Interviewer: The starting design is a nanobody against DNA ligase from Enterobacteriaceae.

The target sequence is MEPIEQQLTELRTTLRHHEYLYHVMDAPEIPDAEYDRLMRELRELEAQRPDLITPDSPTQRVARRR

The nanobody sequence is QVKLQESGGGLVQPGESLTLSCAVSVRLSSFQRLGWYRQAPGKQREMVASILLKSITKYLDSVKGRFTVSRDNTKNTVKLQMNSLKPEDTAIYYCNAERFTDYESYDYWGQGTQVTVSS

Computed backbone of the complex, before any changes:
């Protein structure tokens, strides 16, 4: 497994966890600014490897964030 | 309280290697970012290497391929492997850790360790 694939998985998993805490549990564990930083990191990695973007990536969600 | 202690600095010849170590007094998992900065005399402090979360590493362009940052969660240490050292790498190297709570952000810094590469 390439290092970038591991990094993408880590960011996606972490972001999905915080989305669940925010939207389902109403119990966020990080500030919005840190969530936005993590999302920016994910976008940067996906820009380097667009072939690794998945339809369920946090960056591909339309109705909730974009 | 959170304490960071650097070690491993010293005087070396160009092309040699050093390993810096940073002992952290709490579990590394409590931090979102861990890393290394350096400051040479008369220069601004600059980021050298960082780990975001567990595996997302970033490096200063001038050290890519020569330096490797890693973490050891069992020993609560952050390491910087510095290979092919150049005189331009001479600086005080600082360990840095960053964590967030739901309301605040905290930055923690070590005292620094001197790395000198003779010219």
């Amino acid at each position: 497994m390439e290092p970038i694939e591991q990094q993408l998985t880590e960011l996606r998993t972490t972001l999905r966890h915080h989305e669940y805490l925010y939207h389902v549990m109403d119990a966020p564990e990080i500030p919005d600014a840190e969530y936005d930083r993590l999302m920016r990191e994910l976008r940067e990695l996906e820009a380097q490897r667009p072939d690794l973007i998945t339809p369920d990536s946090p960056t591909q969600r339309v109705a909730r964030r974009r | 309280q959170v304490k960071l202690q650097e070690s491993g600095g010293g005087l070396v010849q160009p092309g040699e290697s050093l390993t810096l170590s940073c002992a952290v007094s709490v579990r590394l998992s409590s931090f979102q970012r861990l890393g290394w900065y350096r400051q040479a005399p008369g220069k601004q402090r600059e980021m050298v290497a960082s780990i975001l979360l567990k595996s997302i590493t970033k490096y200063l362009d001038s050290v890519k391929g020569r330096f490797t940052v890693s973490r050891d969660n069992t020993k609560n240490t952050v390491k910087l492997q510095m290979n092919s050292l150049k005189p331009e790498d001479t600086a005080i190297y600082y360990c840095n850790a960053e964590r967030f709570t739901d309301y605040e952000s905290y930055d923690y810094w070590g005292q620094g360790t001197q790395v000198t590469v003779s010219s």

How does it sit?

Designer: Every structure and binding outcome here comes from prediction, not measurement. Numbering runs sequentially along each chain, without an antibody scheme.

The binder's CDR2 lies across the target's helices. Its Leu52, Leu53 and Ile56 cover a patch that includes target Leu11, Thr14 and Leu38. Binder Lys54 and Ser55 hydrogen-bond to target Glu10, and binder Lys58 forms salt bridges with target Glu41 and Glu44. From CDR3, Glu98 pairs with target Arg37, and Phe100 rests against target Pro31, Glu34 and Arg37. In CDR1, Arg33 leans on that same arginine, bringing positive charges together.

Interviewer: What happens with Q32I in CDR1 and I56T in CDR2?

Designer: The mutant ranks worse than the starting design, which remains the incumbent. Binder Gln32 only grazes target Glu34, while Ile56 sits against target Gln7 and Leu11. Threonine may cover that leucine less well, but the mutant has no reliable placement, and neither replacement is isolated.

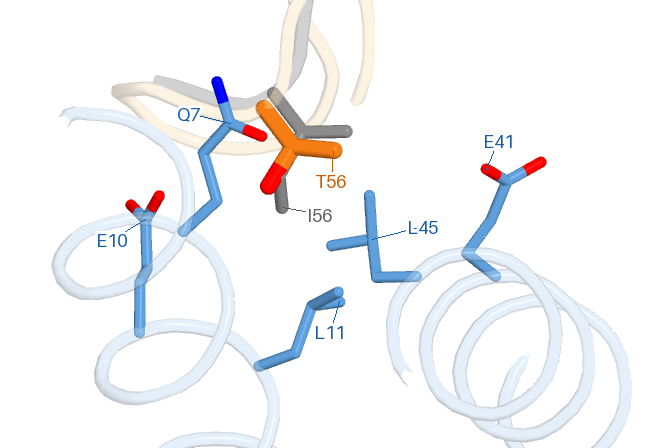
I56T is shown with the old side chain in gray, the new one in orange, and target residues including Gln7 and Leu11 in blue. Throughout, dashed lines are the polar contacts of just the one model drawn; only those that persist from model to model count as bonds in the text.

Interviewer: And S55L with I56K?

Designer: That pair comes out behind. Binder Ser55 hydrogen-bonds to target Gln7 and Glu10, whereas the mutant's position is uncertain. Losing the serine hydroxyl or bringing a charge near target Leu11 could each be costly.

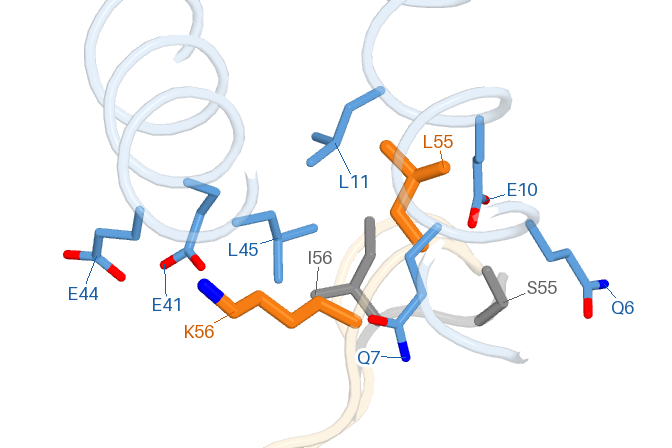
S55L and I56K are overlaid on the earlier pose near target Gln7, Glu10 and Leu11.

Interviewer: What about S55Y and I56S at the same positions?

Designer: They are expected to reduce affinity, and no dependable pose emerges. Tyrosine may be too bulky beside target Glu10, and serine offers target Leu11 little nonpolar surface.

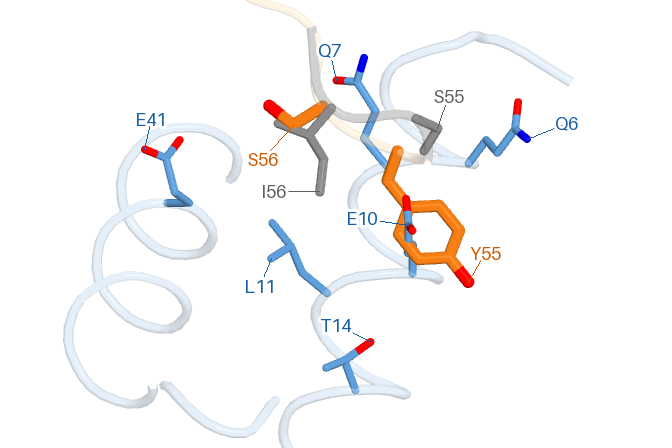
S55Y and I56S are superimposed on the earlier pose beside target Gln7, Glu10 and Leu11.

Interviewer: How does Q32I fare alongside D102R in CDR3?

Designer: It ranks better and becomes the incumbent. Binder Ile32 settles against target Glu34, and Arg102 lies against target Pro28, where aspartate only skims the loop. Removing a negative charge near target Glu29 plausibly helps, though the replacements share the credit. Binder Arg33 also gains a salt bridge to target Glu34, and Leu53 shifts from target Leu38 to Leu11.

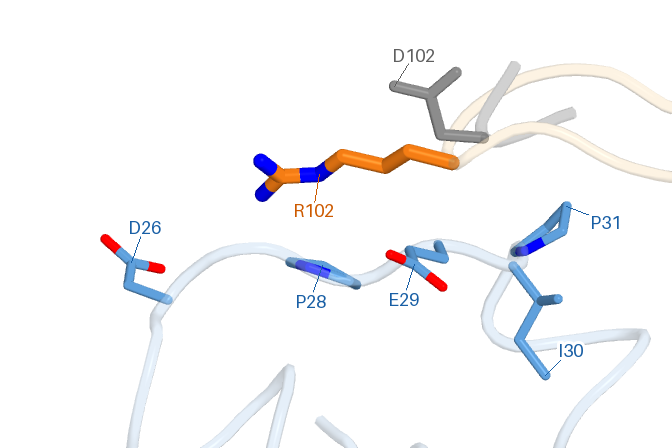
D102R appears beside target Asp26, Pro28 and Glu29.

Interviewer: On that background, what do K54T and F100Y do?

Designer: The mutant ranks far worse. In the incumbent, Lys54 makes a backbone hydrogen bond with target Glu10, and Phe100 meets target Pro31 and Glu34. With both regions changed and no trustworthy pose, the cause stays open.

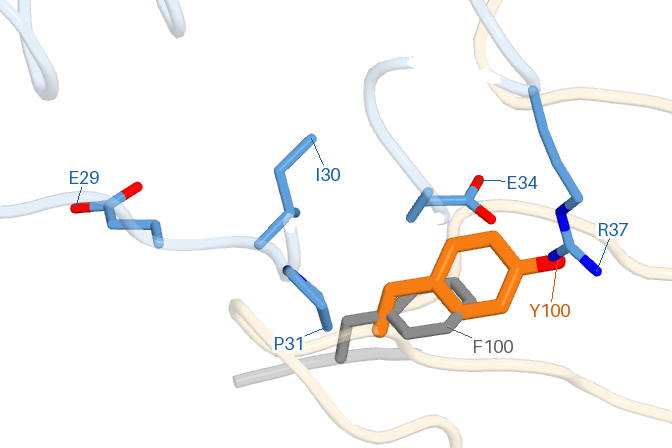
F100Y is laid onto the earlier pose near target Pro31, Glu34 and Arg37.

Interviewer: What about R33W alone?

Designer: It is expected to enhance affinity greatly, and it is carried forward. Binder Arg33 has its salt bridge to target Glu34 but crowds the positive target Arg37. Trp33 hydrogen-bonds to that glutamate and lies against target Arg37 and Glu41. The likely benefit is a broad, neutral ring that removes repulsion while still donating a hydrogen bond. Elsewhere, binder Leu52 reaches target Leu11, and Ile32 eases away from target Glu34.

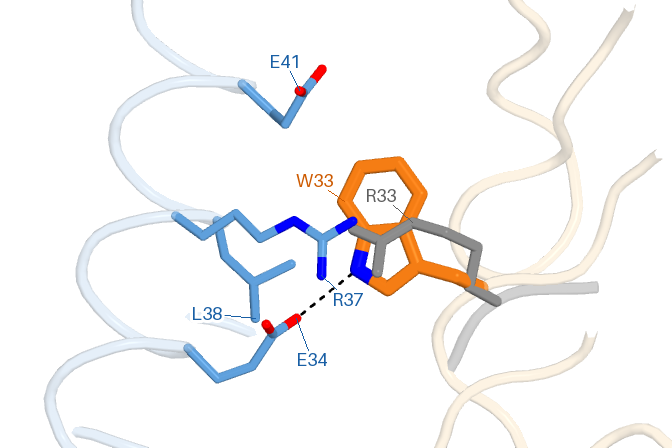
R33W is shown among target Glu34, Arg37, Leu38 and Glu41.

Interviewer: How do E98D, F100Y and Y103S work together in CDR3?

Designer: They come out far behind the new incumbent. The shorter binder Asp98 loses the salt bridge to target Arg37, a plausible cost, although Tyr100 adds hydrogen bonds to target Glu34 and Arg37. Position 103 only brushes target Pro31 either way, and binder Leu52 loses its contact with target Leu11.

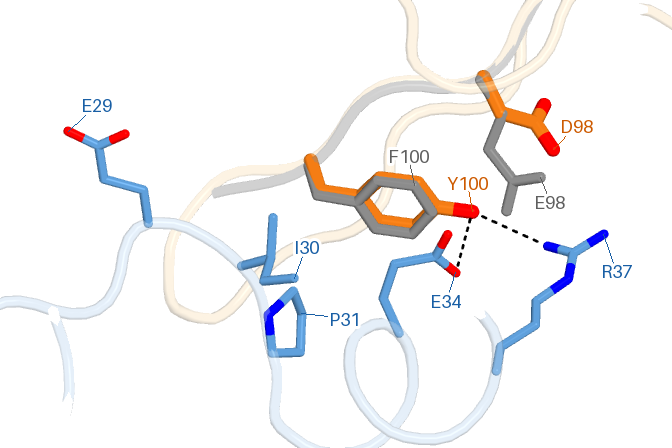
F100Y and E98D appear with target Pro31, Glu34 and Arg37.

Interviewer: And F100Y by itself?

Designer: It ranks worse. Binder Tyr100 keeps phenylalanine's packing against target Ile30, Pro31 and Glu34 and adds those same hydrogen bonds, so the contacts don't explain the loss. Perhaps the bonds fail to repay the cost of taking polar groups out of water. The triple mutant's larger drop suggests a further penalty from its other replacements.

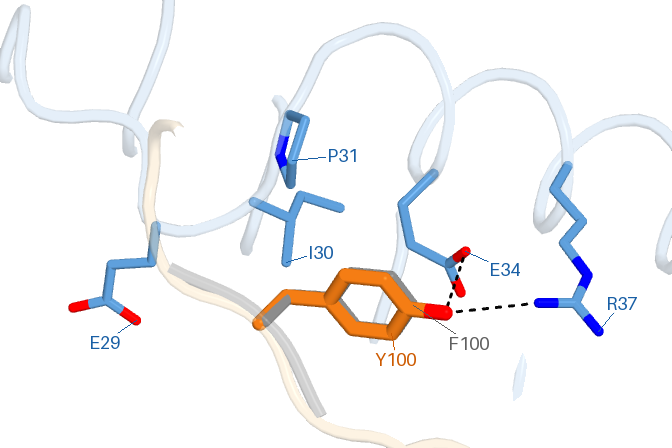
F100Y is shown against target Ile30, Pro31, Glu34 and Arg37.

Interviewer: What follows from I32N with R102D?

Designer: Together they are expected to reduce affinity sharply. Binder position 32 makes little contact in either form, but Asp102 gives up arginine's packing against target Pro28 and returns a negative charge to an acidic loop. Binder Phe100 also slips from target Ile30, and Leu52 from target Leu11.

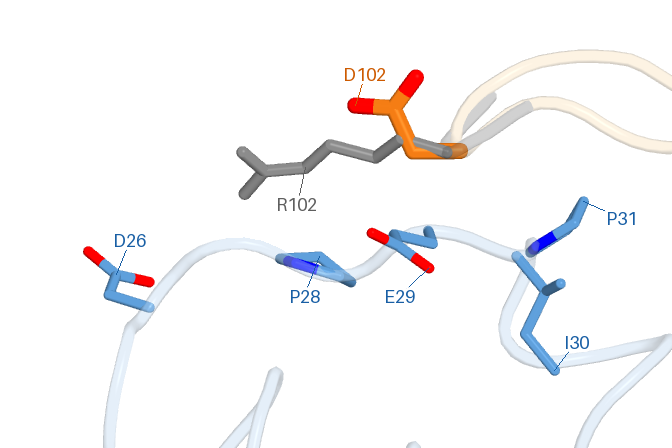
R102D is shown near target Asp26, Pro28 and Glu29.

Interviewer: How about W33R with I56L?

Designer: This mutant ranks far worse. Binder Leu56 retains contact with target Gln7 and Leu11 and adds Glu10. Binder Arg33, however, loses tryptophan's hydrogen bond and packing and again faces the like charge of target Arg37. Given the earlier single replacement, position 33 is the likelier cause.

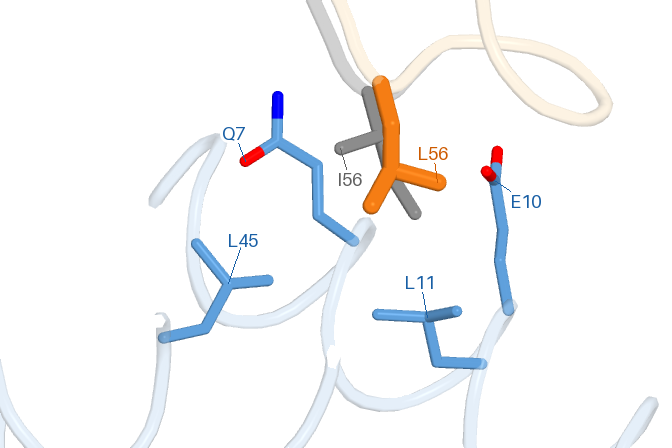
I56L appears beside target Gln7, Glu10, Leu11 and Leu45.

Interviewer: What do K54Q and S55T in CDR2 give with E104D in CDR3?

Designer: They come out ahead, and all three enter the incumbent. Binder Thr55 preserves serine's hydrogen bonds and adds packing against target Gln6 and Glu10, plausibly through its extra methyl group. Binder Gln54 keeps lysine's contacts with target Glu10, while position 104 still just grazes target Pro31. Threonine makes the visible difference, but its contribution isn't isolated.

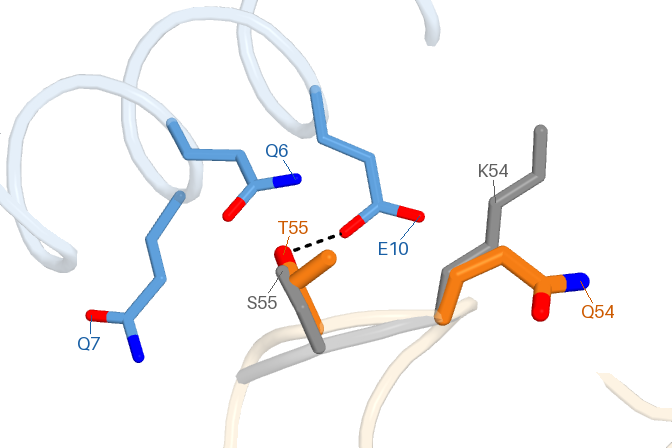
S55T and K54Q are shown with target Gln6, Gln7 and Glu10.

Interviewer: From there, what if W33R and R102D are combined?

Designer: The mutant comes out far behind. Binder Arg33 exchanges tryptophan's contacts for likely repulsion from target Arg37, and Asp102 lets go of target Pro28. Binder Leu52 and Leu53 both lose target Leu11. New packing against target Glu34 and Leu38 apparently doesn't compensate.

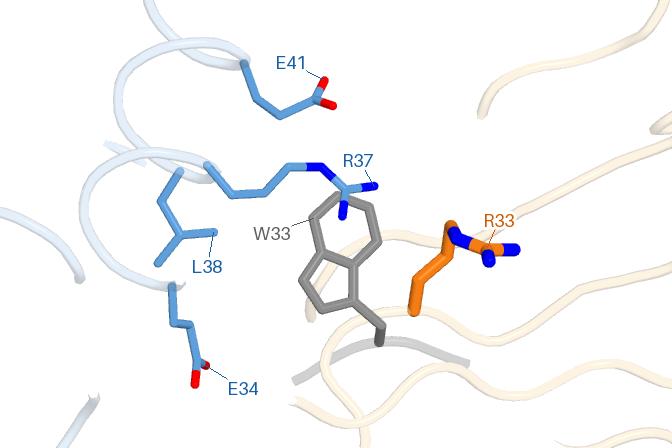
W33R appears among target Glu34, Arg37, Leu38 and Glu41.

Interviewer: And T55R on its own?

Designer: It is expected to reduce affinity greatly. Binder Thr55 fits closely against target Gln6, Gln7 and Glu10, while the mutant cannot be placed with confidence. Arginine might seem a natural partner for glutamate, but this spot appears to prefer a small side chain with a hydroxyl.

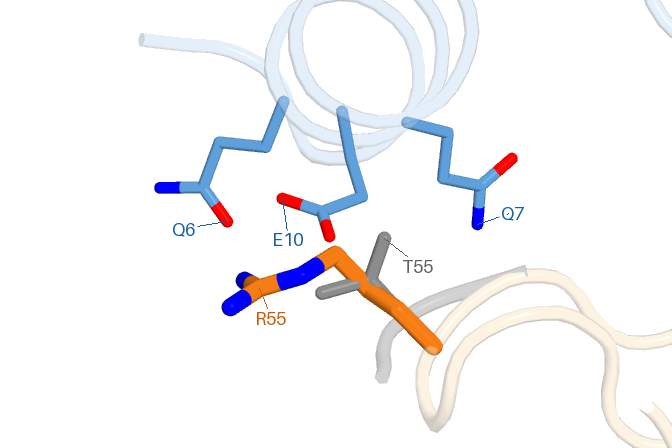
T55R is shown beside target Gln6, Gln7 and Glu10.

Interviewer: What about I32W, Q54N and T101F, one in each CDR?

Designer: That combination ranks far worse, with no settled pose. Binder Ile32 and Thr101 only skim the target around Ile30, and large rings may not fit there. Asparagine also shortens the side chain beside target Glu10. Any of these could be responsible.

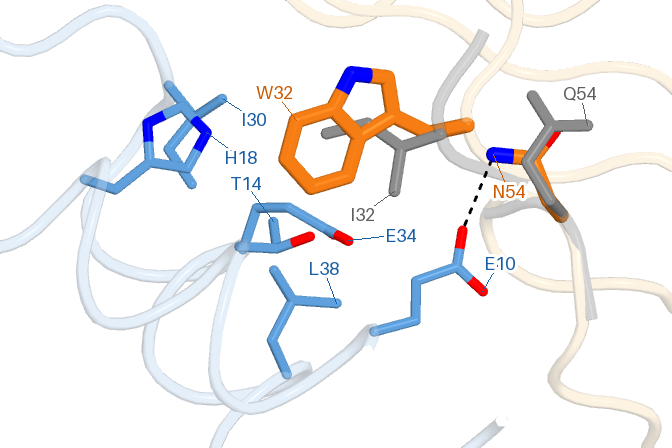
I32W and Q54N appear with target Glu10, Thr14, Ile30 and Glu34.

Interviewer: How does Q54T with R102D compare?

Designer: It comes out far behind. Binder Thr54 keeps the backbone bond to target Glu10 and adds another hydrogen bond, although neighboring Thr55 loses its packing there. Binder Asp102 again forfeits target Pro28. Every mutant restoring that aspartate drops steeply, which implicates it, though it never changes alone.

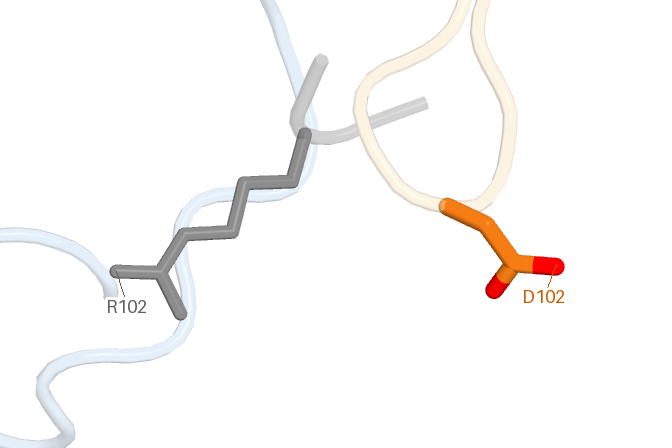
R102D is shown with the old binder laid onto the new pose and no target residue close enough to draw.

Interviewer: What happens with L53N, K58Y and F100I?

Designer: They are expected to reduce affinity sharply. In the incumbent, Leu53 covers target Glu10, Leu11 and Thr14, Lys58 pairs with target Glu41 and Glu44, and Phe100 rests by target Pro31. The mutant removes a nonpolar side chain, a charge and an aromatic ring at once, and it has no reliable pose to help separate their effects.

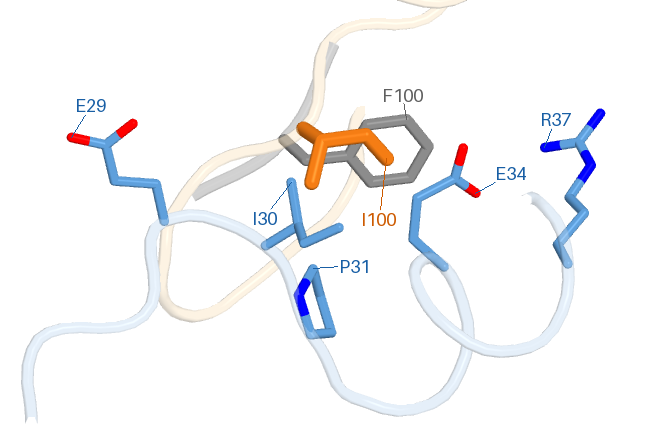
F100I is overlaid on the earlier pose near target Ile30, Pro31 and Glu34.

Interviewer: And I32V, L53T and T55N?

Designer: The mutant ranks far worse, and its placement is unresolved. Binder Ile32 has little contact to lose, so the likelier costs are poorer coverage of target Leu11 by Thr53 and loss of the position 55 hydroxyl beside target Glu10.

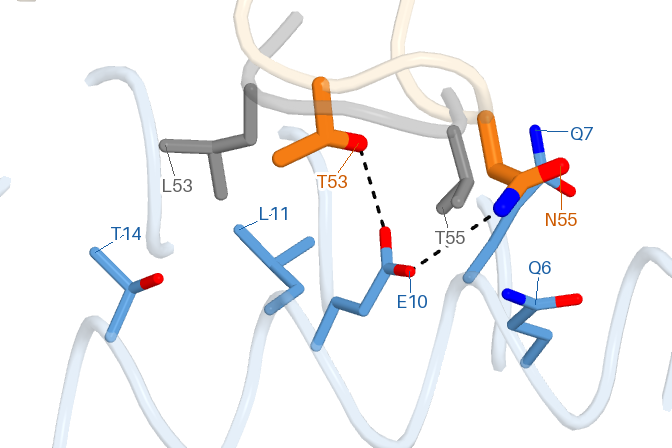
T55N and L53T are shown with target Gln7, Glu10, Leu11 and Thr14.

Interviewer: Which design stands highest overall?

Designer: The one carrying Q32I, R33W, K54Q, S55T, D102R and E104D. It ranks far better than the start, with a confidently predicted interface.

Its sequence is QVKLQESGGGLVQPGESLTLSCAVSVRLSSFIWLGWYRQAPGKQREMVASILLQTITKYLDSVKGRFTVSRDNTKNTVKLQMNSLKPEDTAIYYCNAERFTRYDSYDYWGQGTQVTVSS

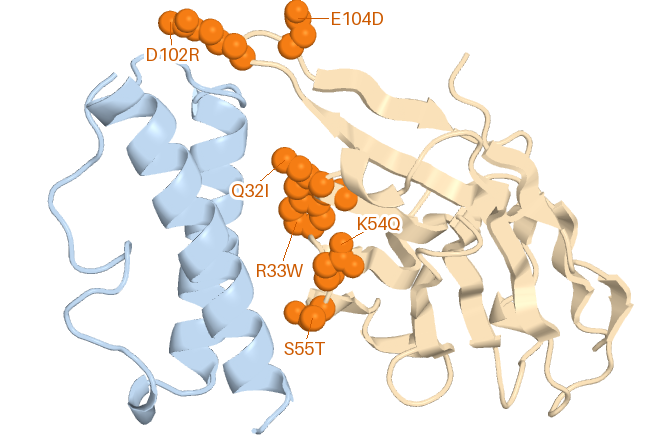
The final complex has the target in pale blue, the binder in pale orange, and side chains that differ from the start as orange spheres.

Interviewer: So what does this target want from a binder?

Designer: The predictions favor tryptophan at binder position 33, against target Glu34, Arg37 and Glu41, as the clearest single gain. In CDR2, they favor nonpolar Leu52, Leu53 and Ile56 around target Leu11, Gln54 and a small hydroxyl-bearing Thr55 at target Glu10, and positive Lys58 facing target Glu41 and Glu44. In CDR3, they favor Glu98 reaching target Arg37, Phe100 over target Ile30 and Pro31, and Arg102 beside target Pro28. Many of these preferences rest on contacts or combined replacements, so they are less certain.

On the binder, the predictions argue against arginine at 33 or 55 and tyrosine at 100, and more tentatively against aspartate at 98 or 102 and polar residues at 53 or 56. Extra hydrogen bonds alone do not ensure better predicted affinity.